The target was a DUF4280 domain-containing protein from Clostridium.

Target sequence: MAKIYVVRGAKIRCSLGSMDSRIMIPVSHGVYAAEKPVLNINDYKEGQNITHFGICKKTGEPCSPKITGPWDGGQENDFIENVPALRDNCTTNCSCGGEISIVHHDQTPG

Starting nanobody, numbered sequentially along the chain: EVQLVESGGGLVQPGGSLRLSCAASGFTVSSYYMSWVRQAPGKGLEWVSYITWIEGFTNYADSVKGRFTISRDNSKNTLYLQMNSLRAEDTASYYCARFPNYGSPSIVWGQGTLVTVSS

Folding the sequences together gives this model.
């Protein structure tokens, strides 16, 4: 079973969003996969890691997500700064009711 | 003062091309998540494309993928949208938008530039 770690630039999706976003990390934790910074489950901060998902389907207005907490899941055996590494199966939630998830199939550069 | 000024819109035939520009002032475009958003007459907003500040990752709405290209020129502090193979359904006002980053909580919008695709 392959472990799919989430790196900077991975596509993320909100169930209420109109466009997938990219998860970001301005300052690396110091762990890399294919020269890209690997994220952990604490990388859920608005305006730093997670910004917007286009137009919110619930309100019809531009998305301004408020994230309810750390990503659920994570790689139990791989810790980054004392918490699990972020995996492709992790989810979190927006306070508006949307579920935020990792999109697997577009992880290659380009 | 933070401003975004779009230009390059106009009338174009189906199958044609246009390049939209968004000149930014009061901030550096390469430090922000930058987007193009459009609104067709009588319709809601549609997110067209974005480019991220680190590494310049891009994404596109399915309706424009393969035809539109977002880019930026950091030396001119300008965001671009190259629009090829234009269709009637691309007719809209196109807006440049700066998305929030850490410490900047609100979206900054330009005033828009009209693109009309018509025979």

All structures and binding outcomes here came from a structure prediction model, and none was measured experimentally.

The first mutant carried T58D in CDR2, where the threonine formed a hydrogen bond through its backbone to target R22. It was predicted to bind more weakly than the starting design, which remained the running best. The model could not place it reliably, and a backbone contact did little to explain sensitivity to the side chain.

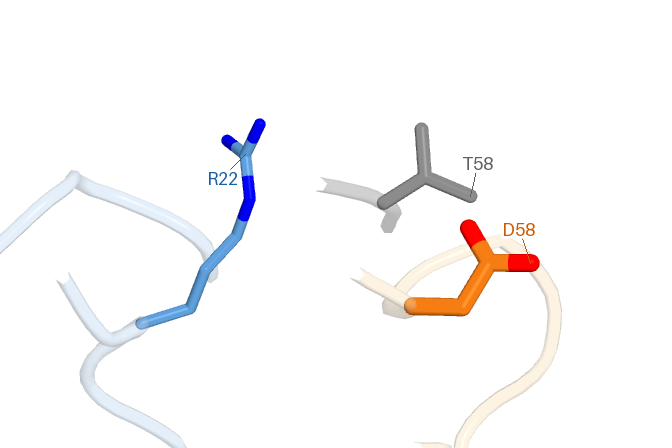
T58D near target R22, with the old side chain in gray, the new one in orange and target residues in blue. Each close-up shows one of several predicted models, with close polar atoms joined by dashes; some don't hold up in repeat predictions, and the text doesn't count them.

S35K replaced a small CDR1 serine that only grazed target H52. Predicted binding was far weaker, and the mutation was dropped. No reliable binding mode emerged, perhaps because a long, charged lysine could not fit where serine had sat.

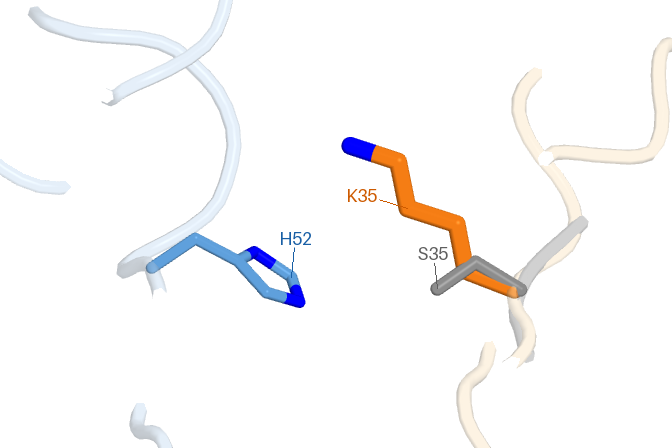
S35K near target H52, with the mutant overlaid on the earlier design's pose.

Also in CDR1, Y33W exchanged a tyrosine that hydrogen-bonded to target S21 and the R22 backbone and lay against T51 and H52. The mutant was predicted to bind about as tightly as the starting design, which was retained. Tryptophan lost the hydrogen bonds and rested on target R22, M24 and T51, so its broader ring may have repaid in packing what it gave up in polar contact.

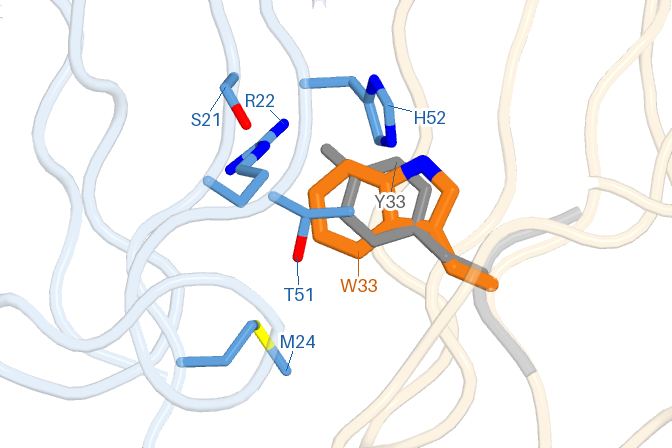
Y33W with target S21, R22, M24, T51 and H52.

Y50R altered a CDR2 tyrosine that covered the target from M19 to R22 and hydrogen-bonded to the D20 backbone. This mutant was predicted to bind much more weakly and was discarded. Its position on the target was uncertain. Arginine probably could not reproduce the ring's fit, and it would have brought positive charge near target R22.

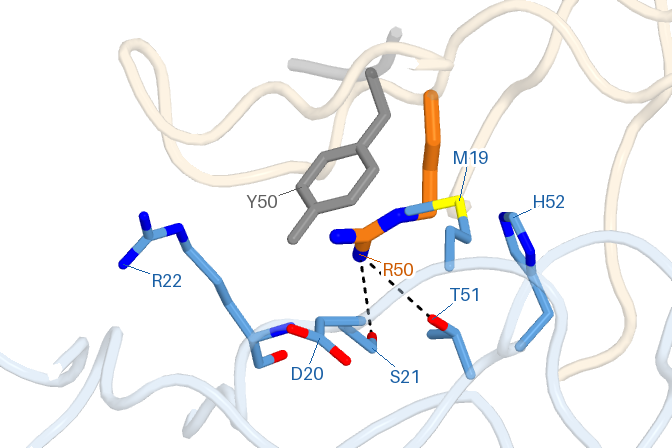
Y50R with target M19, D20, S21, R22, T51 and H52.

I54Y+T58S changed both a CDR2 isoleucine lying against target R8, M24 and P26 and the threonine whose backbone bonded to R22. The pair was predicted to bind far more weakly, leaving the running best unchanged. No dependable complex was obtained. Tyrosine may have crowded position 54, although the two effects could not be separated.

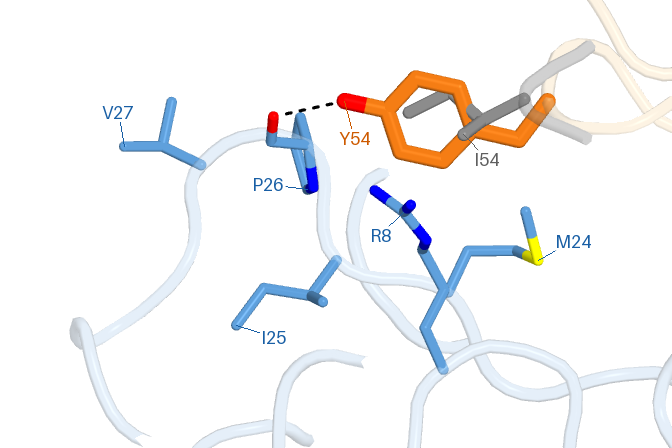
I54Y with target R8, M24, I25, P26 and V27.

In Y33R+F99Y, the tyrosine contacting target S21, R22, T51 and H52 was replaced together with a CDR3 phenylalanine that also touched H52. Predicted binding fell sharply, and neither mutation was kept. The model found no convincing placement. A positive charge near target R22 or a new hydroxyl near H52 could each have been responsible.

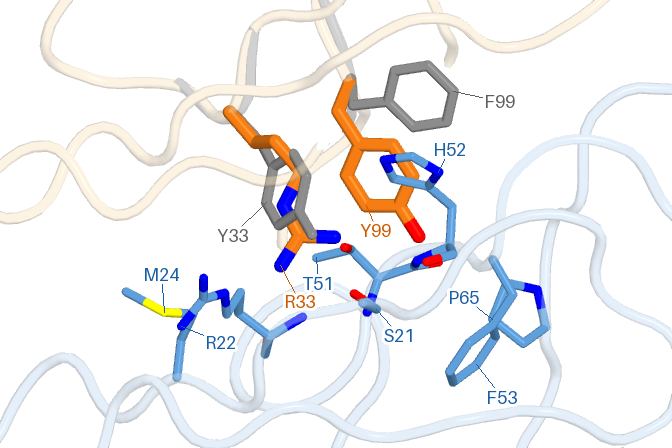
Y33R+F99Y overlaid on the earlier design's pose, with target residues including S21, R22, T51 and H52.

Y33W+I54G again replaced the tyrosine bonded to target S21 and R22, and also removed the side chain resting on R8, M24 and P26. This mutant was predicted to bind more tightly and became the running best. W33 lay against target R22, M24 and T51 as before. The glycine made no lasting contact, but the neighbouring binder residue W53 now reached target I25. Since Y33W alone had been neutral, the gain appeared to require I54G, which may have given the loop room or flexibility to seat W53 better.

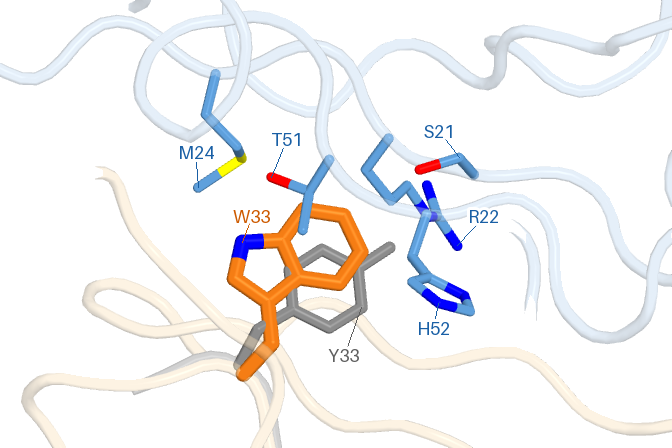
Y33W with target S21, R22, M24, T51 and H52.

Y102S shortened a CDR3 tyrosine that leaned on target Q48. Predicted binding was essentially unchanged, and the tyrosine stayed. Serine only brushed target G47 and Q48, suggesting that the ring's contact had contributed little.

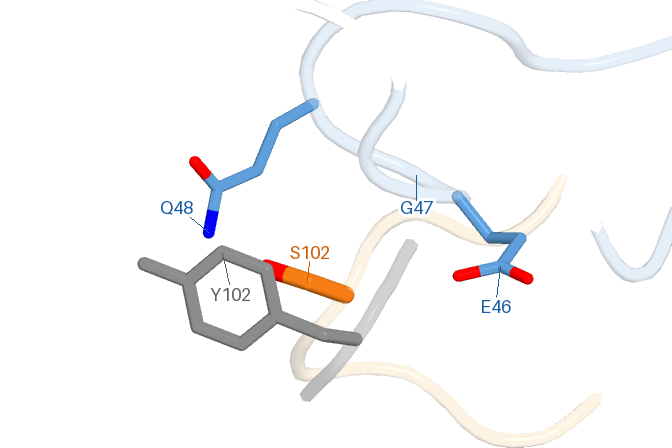
Y102S with target E46, G47 and Q48.

W33Q put glutamine in place of the tryptophan spanning target R22, M24 and T51. The mutant was predicted to bind far more weakly than the running best and was set aside. Glutamine touched and hydrogen-bonded to target T51 but lost R22 and M24. A hydrogen bond apparently could not replace the coverage that either aromatic residue had provided.

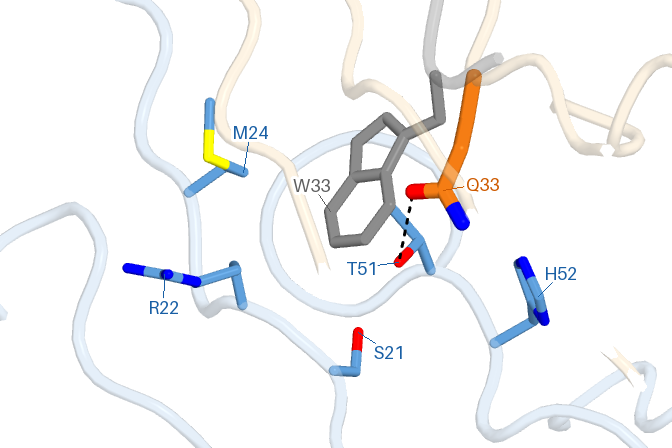
W33Q with target S21, R22, M24, T51 and H52.

W33Y+T52S restored tyrosine at that site on target R22, M24 and T51, and trimmed a CDR2 threonine that also lay against R22 and M24. Much weaker binding was predicted, so the running best stood. Y33 bonded to the target R22 backbone and touched M24, T51 and H52, whereas the serine kept only a faint contact with M24. Losing the threonine's methyl group plausibly loosened the packing, but tyrosine might also have suited the glycine-containing loop less well, and neither mutation was tested alone in this background.

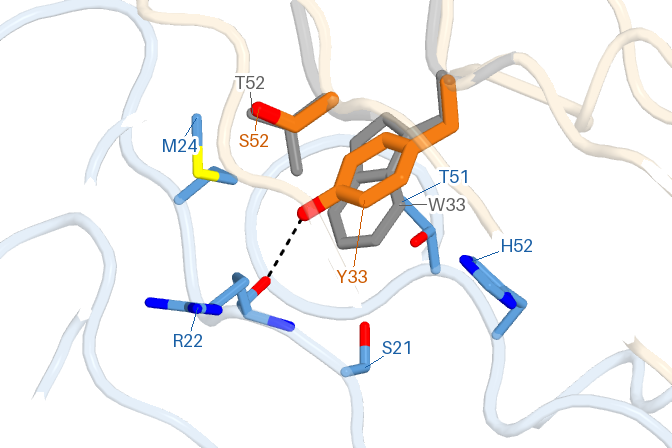
W33Y+T52S with target S21, R22, M24, T51 and H52.

F57Y added a hydroxyl to a CDR2 ring seated against target R8, G9, R22 and M24. The mutant was predicted to bind about as well as the running best and did not replace it. Tyrosine preserved those contacts, hydrogen-bonded to the target R8 backbone and reached T108 and P109. The shared aromatic packing seemed to matter more than these additions.

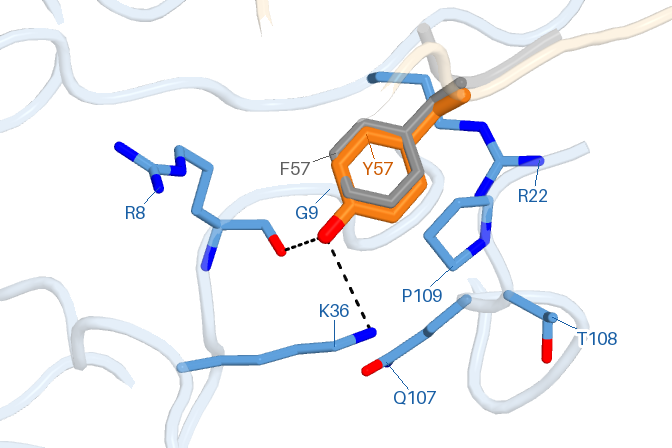
F57Y with target residues including R8, G9, R22, T108 and P109.

W53G+T58Q removed the CDR2 tryptophan lying across target M24, I25 and P26 and changed the threonine bonded through its backbone to R22. The combination was predicted to bind much more weakly and was not carried forward. It had no well-defined position on the target. Stripping a large ring from a hydrophobic patch was a plausible cause, though T58Q could also have contributed.

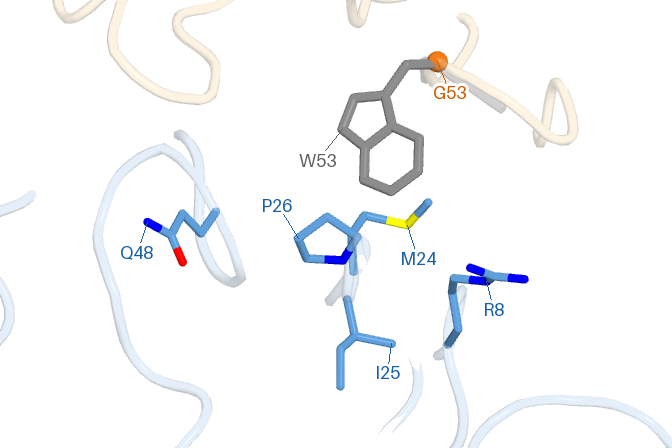
W53G with target R8, M24, I25, P26 and Q48.

Y102G deleted the CDR3 side chain that rested on target Q48. The prediction showed no appreciable change in binding, and the running best was kept. Glycine merely skimmed target E46 and G47, again implying that this position was peripheral.

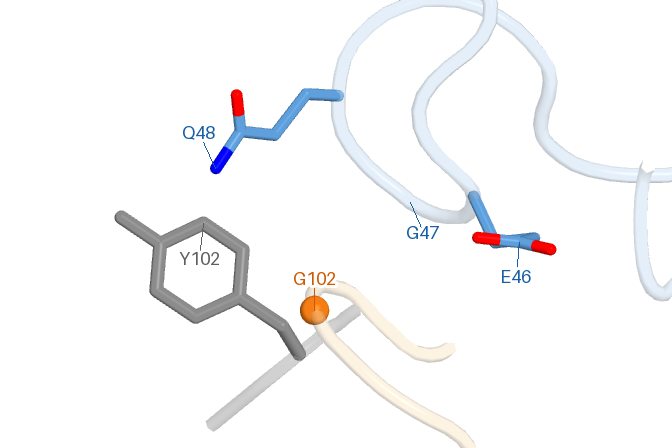
Y102G with target E46, G47 and Q48.

T58D was then made in the Y33W+I54G background, where the threonine's backbone still bonded to target R22. Here the mutant was predicted to bind more tightly, and it became the running best. Aspartate kept the backbone bond, and framework K65 of the binder no longer sat close to the like-charged target K11. The added negative charge may have helped ease that repulsion. Any such benefit depended on the background, however, and the contacts did not explain why the same mutation had weakened predicted binding in the starting design.

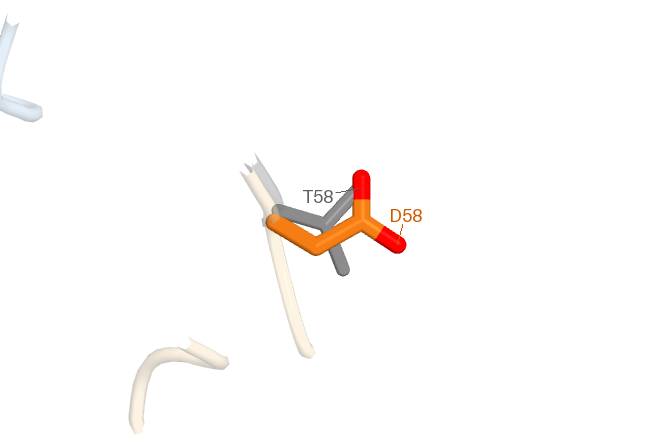
T58D, with no target residue near enough to be drawn.

F57W enlarged the ring that sat against target R8, G9, R22 and M24. Predicted binding stayed about level, so phenylalanine was retained. Tryptophan touched the same residues, while binder F99 lost a contact with target T51. The site appeared to accept different aromatic rings without rewarding extra size.

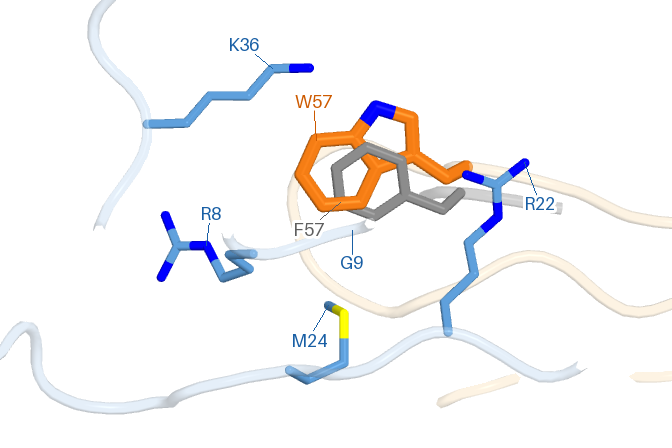
F57W with target R8, G9, R22, M24 and K36.

Y50V placed a short, branched side chain where tyrosine lay on target M19, S21 and R22 and bonded to the D20 backbone. The mutant was predicted to bind far more weakly and was dropped. As with arginine, no trustworthy complex resulted. That a long, charged residue and a small, nonpolar one both fared poorly suggested a need for tyrosine's ring, its hydrogen bond or both.

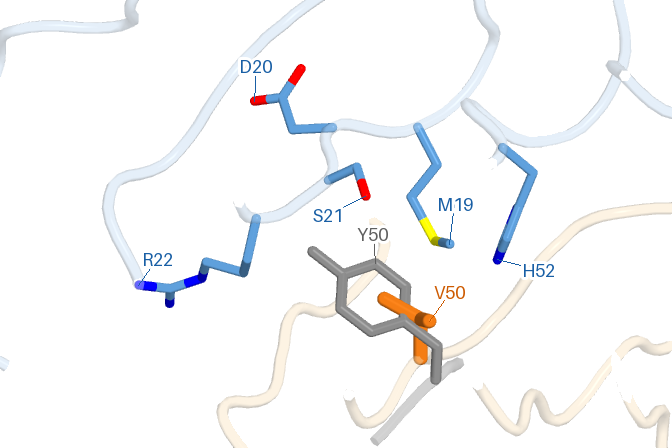
Y50V with target M19, D20, S21, R22 and H52.

F99L exchanged the CDR3 phenylalanine, which now touched both target T51 and H52, for an aliphatic residue. Tighter binding was predicted, making this mutant the running best. Leucine touched the same residues, so the contacts alone did not account for the gain. A smaller, more flexible nonpolar side chain may simply have fitted better.

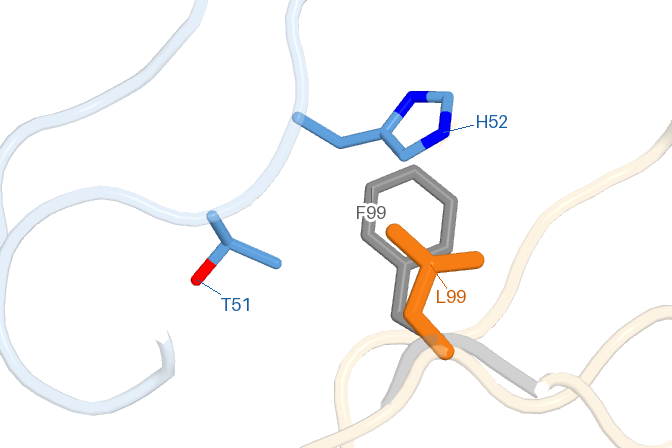
F99L with target T51 and H52.

Y102N replaced the CDR3 tyrosine, by then only loosely in touch with target G47 and Q48. This mutant was predicted to bind about as tightly as the running best and was not adopted. Asparagine made equally faint contacts, and a new one between binder W53 and target R8 brought no evident benefit. As with serine and glycine, the side chain here seemed to matter little.

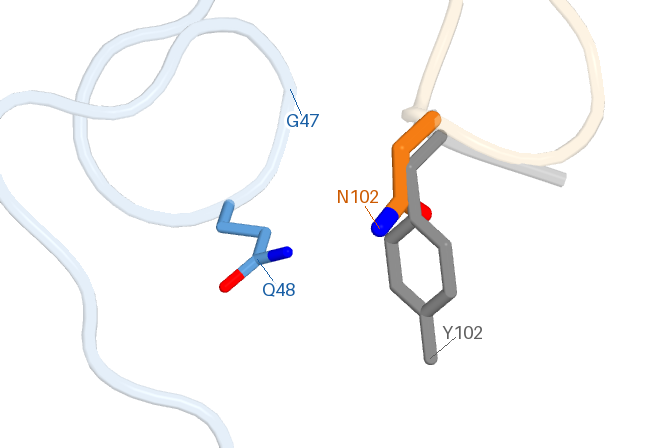
Y102N with target G47 and Q48.

The best design overall was Y33W+I54G+T58D+F99L. It was predicted to bind far more tightly than the starting nanobody, and its interface was modelled with confidence.

Its sequence was: EVQLVESGGGLVQPGGSLRLSCAASGFTVSSYWMSWVRQAPGKGLEWVSYITWGEGFDNYADSVKGRFTISRDNSKNTLYLQMNSLRAEDTASYYCARLPNYGSPSIVWGQGTLVTVSS

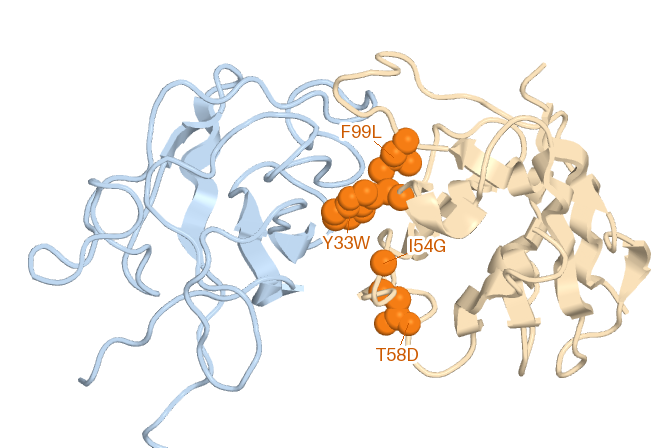
The final complex, with the target in pale blue, the binder in pale orange and side chains that differ from the start as orange spheres.

Taken together, the predictions favored a binder that covered the target from M19 to P26, along with T51 and H52, using mainly aromatic and nonpolar side chains. On the binder, they favored tyrosine at 50 against target M19 to R22, a large aromatic residue at 33, any of the tested rings at 57 beside target R8 and G9, and leucine over phenylalanine at 99. Binder T52 and W53 also seemed worth keeping, although each was changed only alongside another mutation. Glycine at 54 was favored in the presence of W33, and aspartate at 58 only once both were in place. The rest of the modelled interface went untested: binder E55 formed a salt bridge with target R8, binder N59 bonded to the target D20 backbone, and framework L45 and W47 together covered target M19, H52, G54, I55 and P62.

Binder position 102 tolerated every replacement tried, and extra hydrogen bonds did not in themselves improve predicted binding. The predictions argued against giving up the rings at binder positions 33 and 50, and against placing long, positively charged side chains at 35, 50 or possibly 33, close to target R22 and H52.